The target is 30S ribosomal protein S24e.

Target sequence: MWGEKMEIIIQEEKYNPFLKRKELKILAKHENEPTPSKEMIKNFLREKFGVDDSQIEIDFILSRVGLPESFIKAKIYDEKREVKKVEAQPTQSGEGAKQ

Starting nanobody, numbered sequentially along the chain: DVQLVESGGGLVQAGGSLRVSCAASGRTSLLQEMGWFRQAPGKEREFVAAINLLRGNTYYADSVKGRFTISRDSAKNTVYLQMNSLKPEDTAVYYCAASKAYRLEPSPREEDYDYWGQGTQVTVSS

In silico complex, binder last:
Amino acid sequence: MWGEKMEIIIQEEKYNPFLKRKELKILAKHENEPTPSKEMIKNFLREKFGVDDSQIEIDFILSRVGLPESFIKAKIYDEKREVKKVEAQPTQSGEGAKQ
Amino acid sequence: DVQLVESGGGLVQAGGSLRVSCAASGRTSLLQEMGWFRQAPGKEREFVAAINLLRGNTYYADSVKGRFTISRDSAKNTVYLQMNSLKPEDTAVYYCAASKAYRLEPSPREEDYDYWGQGTQVTVSS
Repeated sequence: MWGEKMEIIIQEEKYNPFLKRKELKILAKHENEPTPSKEMIKNFLREKFGVDDSQIEIDFILSRVGLPESFIKAKIYDEKREVKKVEAQPTQSGEGAKQ
Repeated sequence: DVQLVESGGGLVQAGGSLRVSCAASGRTSLLQEMGWFRQAPGKEREFVAAINLLRGNTYYADSVKGRFTISRDSAKNTVYLQMNSLKPEDTAVYYCAASKAYRLEPSPREEDYDYWGQGTQVTVSS
């Protein structure tokens, strides 16, 4: 659960035109909260930049020893990418199913 | 690297309305939150209202709830404070403030804001 004290700050944003991506350095201040998960950071990036998960890559989340702070390095690609090869399963449930 | 410029202040009769604006310029893509504070002569500066620039959720001081509305135009990095049913006690210099920090709720604390405007005077006569 997000605490009232969680703060997310984009410290640096660079665009790499050769790789067609944003490169981000992010600081999370999470006093009295656990280190943010990849999903928490992805949610923030999806909303901030109007992108979906196939455009986001979280390189790492690194907690600072003895401090309620974490450093995140991430990338946002201009185009959707294959993030993980998942064999599509036709599921017969009426949602996201083929068939 | 970020500049905030307030405008729209002036003199208005009690019961009237006024809209003040704050335009952000410079490296505005880093801004996550903007708000308004005010300071009457001889008083400490106090929180008025704030808005999360990404989600648009708002937070208001109790003294202005129901009378003031904060809104944003993210395309221009401008926030507005619509002030209705103005009272003489609303007379103050109104300051725009901005923060680089994303928070689930906008903060009412001055120390949480990184950038400040010069202020615009609002005077409410009886």

Every structure and outcome here is a model's prediction, and none has been checked by experiment.

Trial 1. Is Y102->F + L104->I predicted to gain or lose affinity relative to the starting design?

Result: It is predicted to gain affinity and becomes the parent, the design on which further mutations are made. In CDR3, F102 keeps the tyrosine's backbone hydrogen bond to target I8 and its packing against target I8 and F44. I104 rests against target W2, whereas the leucine only grazed W2 and G3. Shedding a hydroxyl among nonpolar neighbours and fitting the tryptophan more closely could both help.

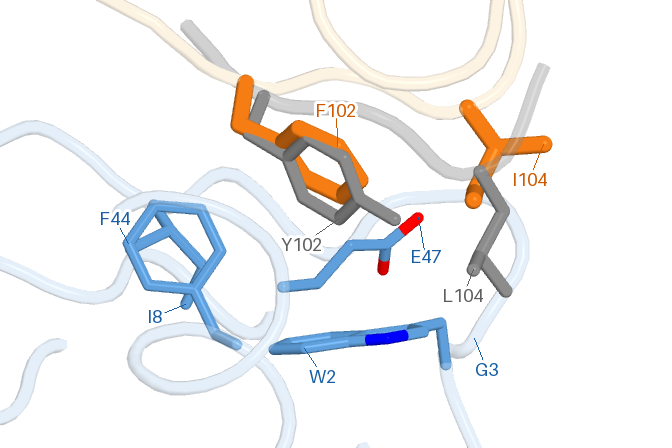
Y102->F + L104->I near target W2, I8 and F44, with old side chains in gray, new ones in orange and target residues in blue. Each close-up shows one of several predicted models, with close polar atoms joined by dashes; the description keeps to bonds found in a majority of the models.

Trial 2. What is the predicted binding consequence of Q32->D + F102->H?

Result: Greatly reduced binding is predicted. In CDR1, D32 forms a salt bridge with target K48 but gives up the glutamine's hydrogen bond to the target I8 backbone and its packing on target F44. H102 keeps the phenylalanine's contacts with a more polar ring. Added polarity around this hydrophobic patch may cost more than the salt bridge returns.

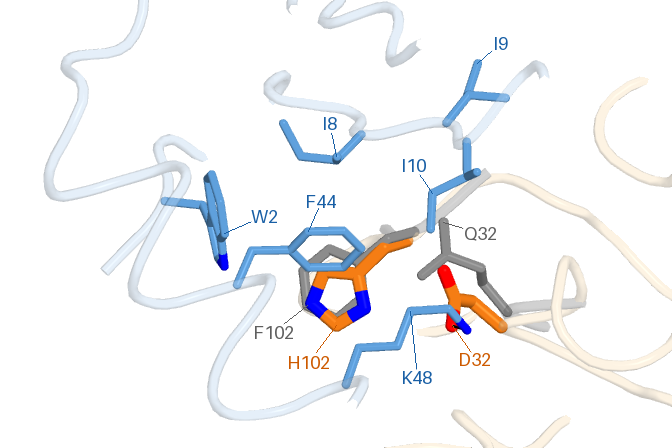
Q32->D + F102->H with target I8, F44 and K48.

Trial 3. Would the S29->D + R103->F variant outcompete the parent for the target?

Result: No, it is predicted to lose by a wide margin. In the parent, S29 of CDR1 makes a backbone hydrogen bond to target K48, and R103 of CDR3 lies against target E7 in a salt bridge. The variant cannot be placed reliably on the target. Phenylalanine cannot pair with a carboxylate, which is a plausible cause, though the aspartate may contribute.

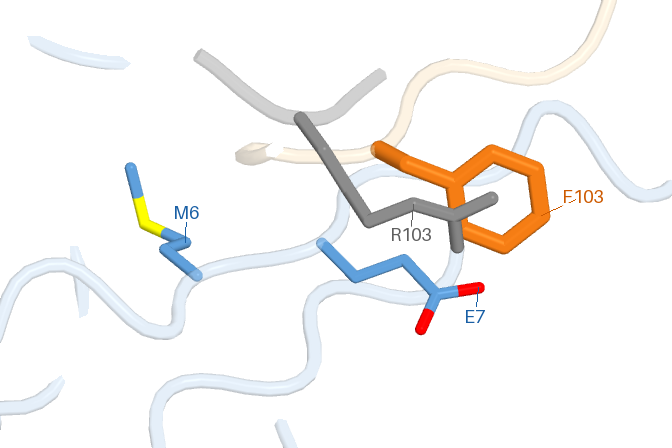
R103->F beside target M6 and E7.

Trial 4. Would L54->T + F102->I make the binder better?

Result: Probably not; the prediction is far worse, with no dependable binding arrangement. The parent's L54, in CDR2, leans on E47 and K48 of the target helix, while F102 covers target I8 and F44. Both replacements are smaller and may leave too little nonpolar surface to anchor these loops.

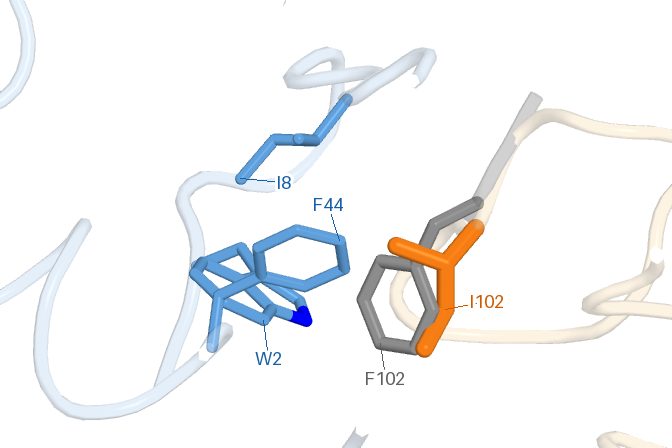
F102->I among target W2, I8 and F44.

Trial 5. Does S29->L + I104->F gain or lose affinity for the target?

Result: Neither; predicted affinity is about the same, and the parent stays. L29 keeps the backbone hydrogen bond to target K48 and adds packing against target E13 and F49. F104 meets target E4 in place of the isoleucine's partner, W2. A gain at one site may offset a loss at the other, or both mutations may be neutral.

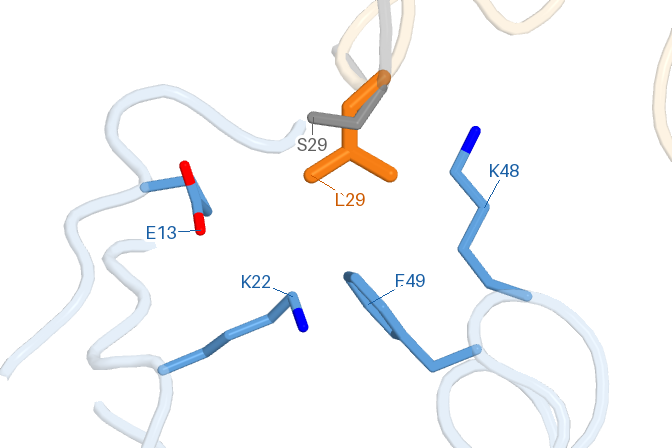
S29->L with target E13, K48 and F49.

Trial 6. How is R55->T + F102->D expected to affect binding?

Result: Binding is expected to fall sharply, and the model finds no convincing placement. Threonine removes the CDR2 arginine that packs against target E47 and pairs with its charge. Aspartate puts a charge where the binder's ring met target I8 and F44, a likely poor match for those nonpolar side chains.

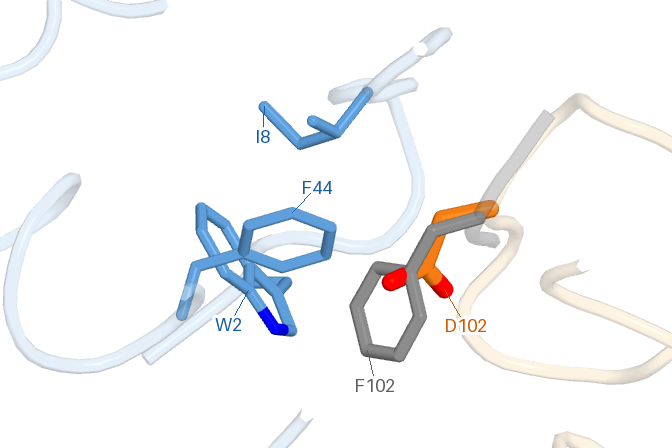
F102->D with target W2, I8 and F44.

Trial 7. Would the L30->V variant outcompete the parent?

Result: No, it is predicted to bind less well. L30 in CDR1 packs against I10 on the target strand, whereas valine only brushes target I10 and E13. The shorter side chain probably lacks the reach for that hydrophobic contact.

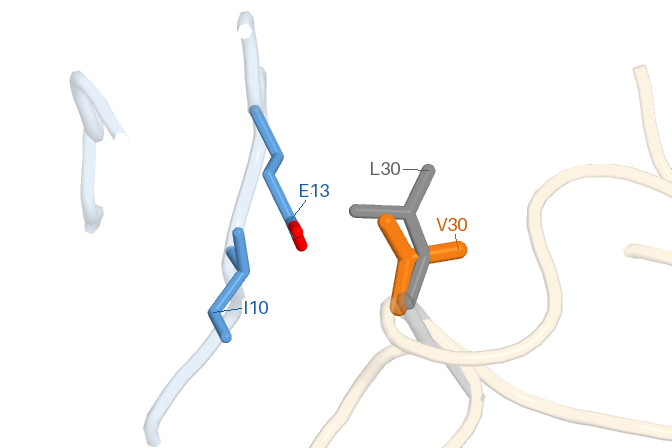
L30->V beside target I10 and E13.

Trial 8. Would L31->W + R55->Y improve the binder?

Result: Probably not; it looks worse in the model. W31 in CDR1 preserves the leucine's backbone hydrogen bond to target K48, but its bulk brings no new contact. Y55 still lies against target E47, without the arginine's salt bridge. Losing that charge pair with nothing in exchange may explain the decline, though the tryptophan could also be responsible.

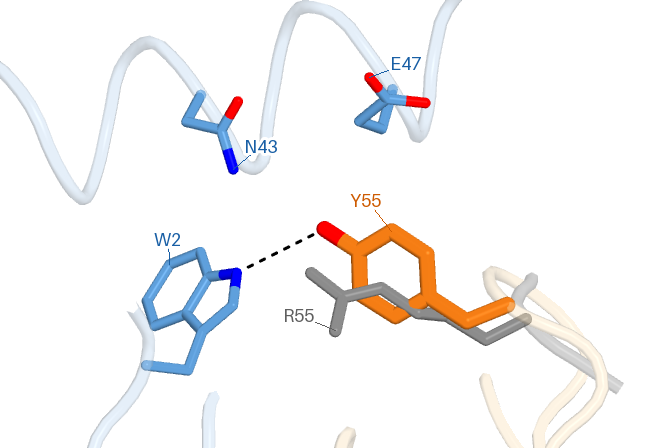
R55->Y near target W2, N43 and E47.

Trial 9. Tell me whether S29->E + L31->D gains or loses affinity.

Result: It is predicted to lose a great deal of affinity. Both CDR1 positions lose their backbone hydrogen bonds to target K48. E29 sits close to the like charge of target E13, and D31 makes only glancing contact with K48. Repulsion may push the loop out of place despite the nearby lysine.

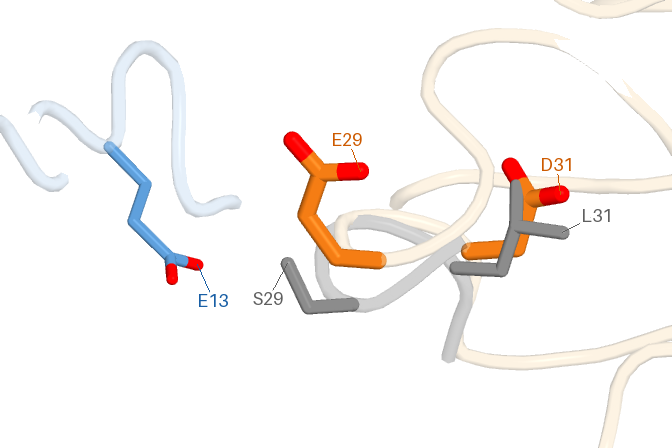
S29->E + L31->D near target E13.

Trial 10. Summarise the binding consequence of Q32->N.

Result: Enhanced binding is predicted, and this variant becomes the parent. The glutamine hydrogen-bonded to the target I8 backbone and touched target F44. The asparagine hydrogen-bonds to target K48 instead. An amide shorter by one carbon seems to fit better here, pairing with the lysine while remaining uncharged.

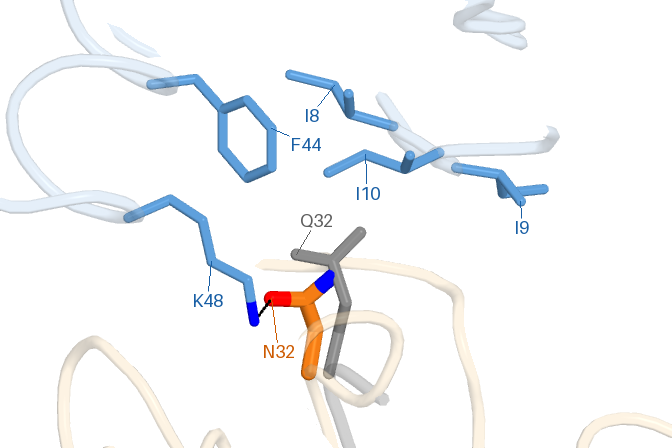
Q32->N with target I8, F44 and K48.

Trial 11. Would the L54->I + R55->F variant outcompete the parent?

Result: Yes, in the model it plausibly would, so it is the new parent. I54 keeps the leucine's packing against target F44, E47 and K48. F55 gives up the salt bridge to target E47, yet still lies against E47 and W2, both of which the arginine touched in the parent, and also reaches target N43. Binder N32 now packs on target F44 too. Closer packing seems to outweigh the lost charge pair, although neither mutation can be credited alone.

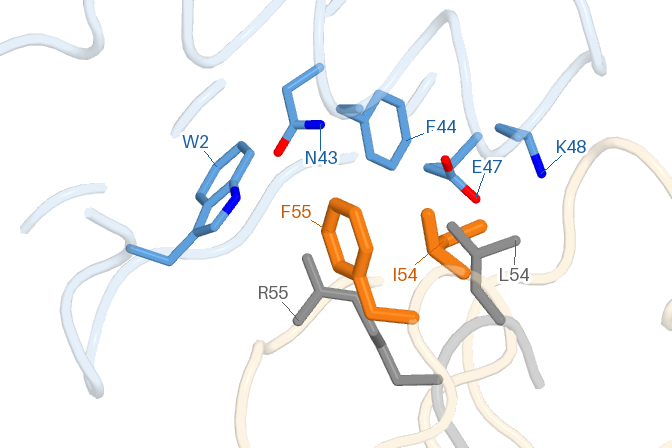
L54->I + R55->F with target W2, N43, F44, E47 and K48.

Trial 12. Would N32->W + F55->W make a better binder?

Result: Probably not; it is predicted to be much worse, and its position on the target is uncertain. The parent's small N32 touches target F44 and hydrogen-bonds to K48, while F55 fits against target W2, N43 and E47. Tryptophan may simply be too large at one or both sites.

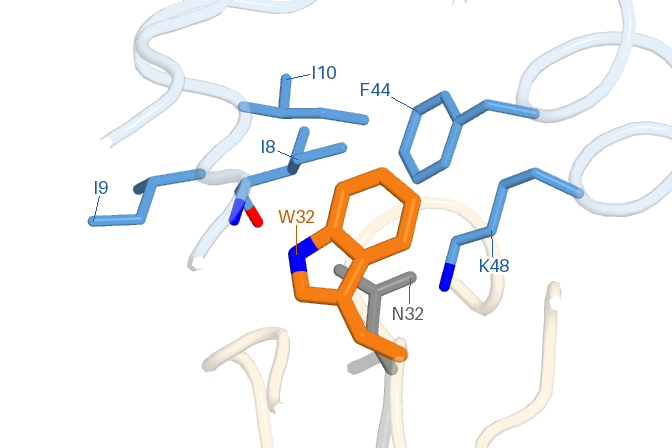
N32->W among target I8, I10, F44 and K48.

Trial 13. Does L31->M + F55->D gain or lose affinity?

Result: Predicted affinity drops steeply. M31 retains the backbone hydrogen bond to target K48, but D55 holds none of the ring's contacts with target W2, N43 and E47. The aspartate is the likelier cause, since it removes packing surface and brings a negative charge toward a glutamate.

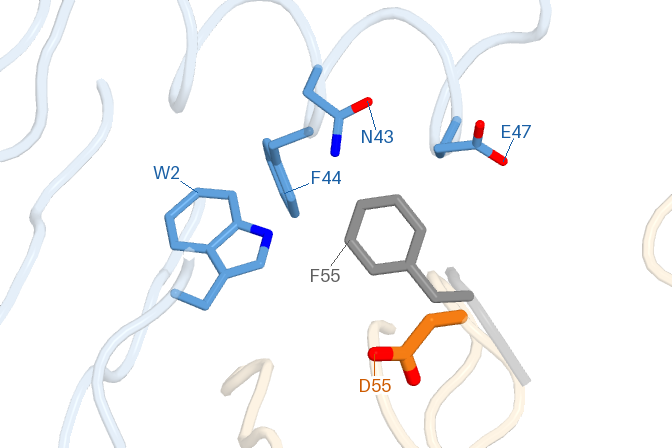
F55->D with target W2, N43 and E47.

Trial 14. What does F55->Y + I104->T do to predicted binding?

Result: It strongly reduces predicted binding. Y55 hydrogen-bonds to target N43 and stays against E47, but no longer packs on target W2. T104 only skims W2 and G3, where the isoleucine sat firmly on W2. Both mutations add a hydroxyl and loosen contact with the same tryptophan, which suggests that it prefers nonpolar partners.

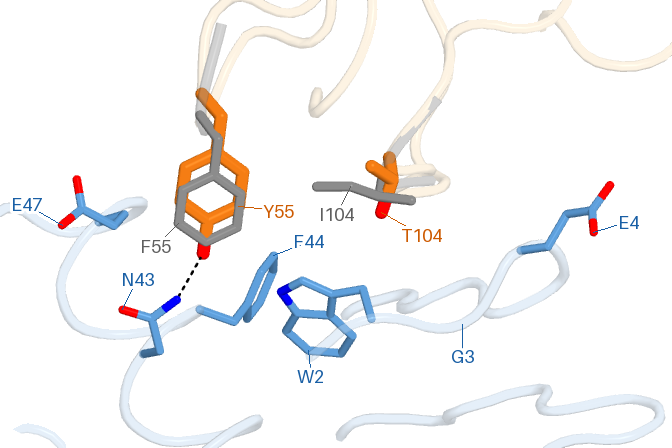
F55->Y + I104->T near target W2, G3, N43 and E47.

Trial 15. Would the I54->L + E105->L variant beat the parent to the target?

Result: No, it is expected to lose heavily. L54 touches the same target residues as the isoleucine, F44, E47 and K48, and CDR3 position 105 makes no lasting contact before or after. Elsewhere, binder S29 loses a hydrogen bond it has in the parent to target E13, and binder F55 comes off target W2. The mutated residues' own contacts do not explain the result, so a shift in the loops may be involved.

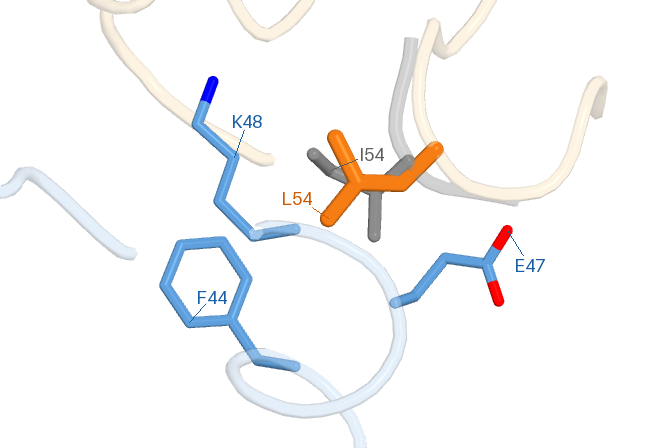
I54->L against target F44, E47 and K48.

Trial 16. Would I54->M + R103->K make the binder better?

Result: Probably not; the model puts it far behind. M54 keeps the contacts with target F44, E47 and K48. K103 still lies along target E7 but forms no salt bridge, so positive charge alone may not replace arginine's reach and geometry. Binder L30 gains packing on target I10, while binder N32 and F55 lose theirs on target F44 and N43, respectively.

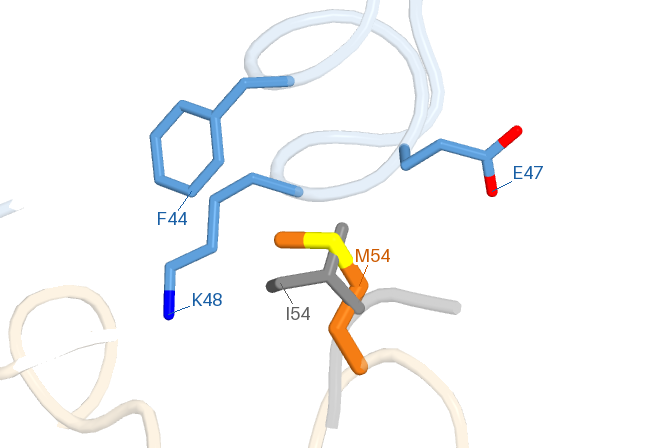
I54->M beside target F44, E47 and K48.

Trial 17. Tell me whether F102->Y gains or loses affinity.

Result: A large loss of affinity is predicted. Tyrosine keeps the backbone hydrogen bond to target I8 and the packing on I8 and F44, but loses the contact F102 now has with target W2. That tryptophan also parts from binder F55 and I104 and meets binder Y59, E105 and P108 instead, and the hydrogen bond from binder S29 to target E13 disappears. One hydroxyl appears enough to disrupt the nonpolar cluster around W2.

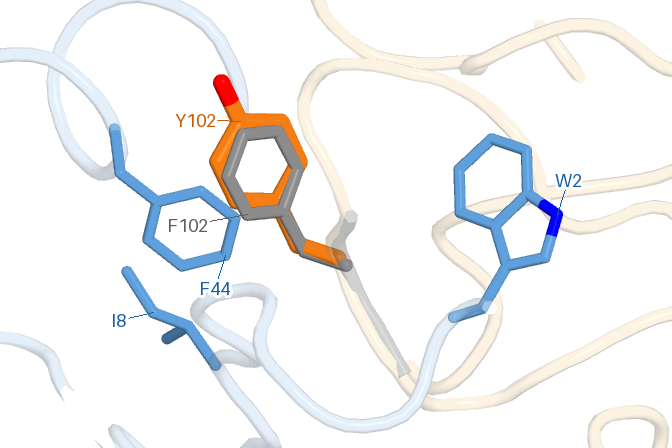
F102->Y with target W2, I8 and F44.

Trial 18. Summarise the expected effect of A101->P + E105->V on binding.

Result: Reduced binding is expected. P101 in CDR3 packs against target E7 and I9 as the alanine did, and V105, like the glutamate, has no stable target contact. The contacts offer no explanation, though proline could strain the backbone next to the hydrogen bond between binder F102 and target I8.

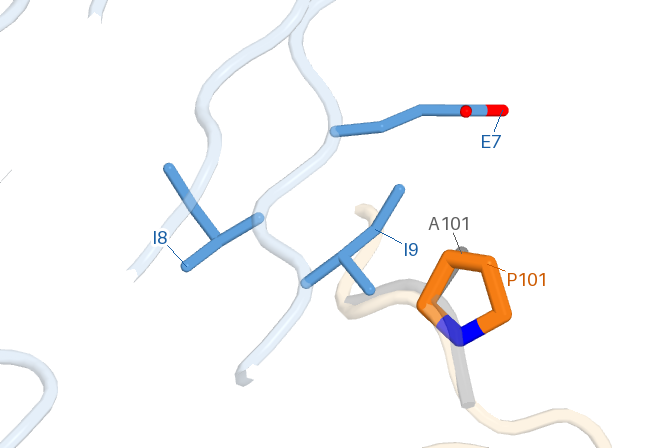
A101->P beside target E7, I8 and I9.

Trial 19. Would the F102->L variant outcompete the parent?

Result: No, it is predicted to fall far short. Leucine keeps the backbone hydrogen bond to target I8 and still touches target W2, I8 and F44, so the partners alone do not account for the drop. A flat aromatic ring probably fills the space among them better than a smaller, branched chain.

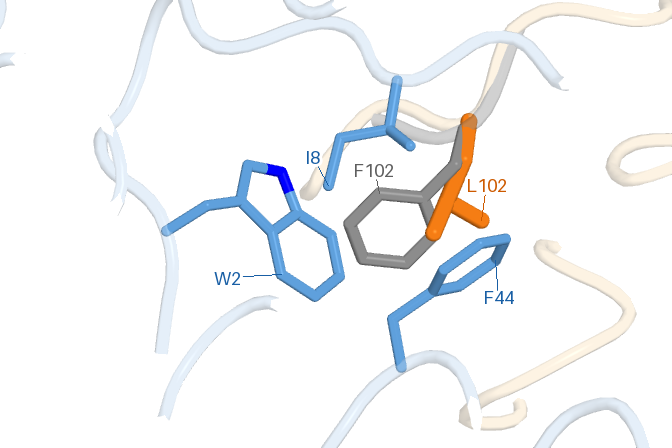
F102->L among target W2, I8 and F44.

The best design overall comes from trial 11. It carries Q32->N + L54->I + R55->F + Y102->F + L104->I and is predicted to bind far better than the starting nanobody, with a confidently modelled interface.

Final sequence: DVQLVESGGGLVQAGGSLRVSCAASGRTSLLNEMGWFRQAPGKEREFVAAINLIFGNTYYADSVKGRFTISRDSAKNTVYLQMNSLKPEDTAVYYCAASKAFRIEPSPREEDYDYWGQGTQVTVSS

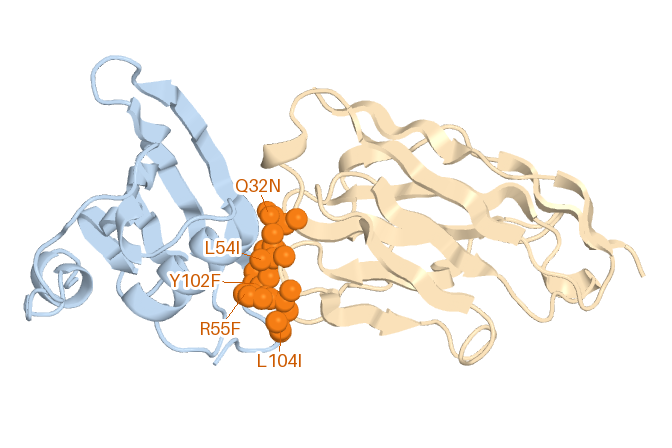
The whole final complex, with the target in pale blue, the binder in pale orange and side chains that differ from the start as orange spheres.

What does this target want from a binder? The predictions favor a nonpolar cluster around target W2, I8 and F44. The clearest preference is for phenylalanine at binder position 102, whose backbone also bonds to the target strand at I8; tyrosine and leucine each fare much worse. The best design surrounds it with I104 and F55 on target W2 and I54 on the helix at F44, E47 and K48, though these were only changed in pairs.

Around that core, the predictions favor arginine at 103 for a salt bridge to target E7, alanine at 101 against target E7 and I9, and a short, neutral amide at 32 for target K48. Leucine is preferred to valine at 30. The backbones of binder S29 and L31 bond to target K48, S29 also bonds to target E13, and framework K76 bonds to the target E47 backbone.

The predictions argue against polar or charged groups at binder positions 55, 102 and 104 once the cluster is in place, acidic residues in CDR1, tryptophans at 32 and 55 together, and giving up the arginine at 103. Even swaps that keep the same target partners can lower predicted affinity, so shape seems to matter as much as chemical class.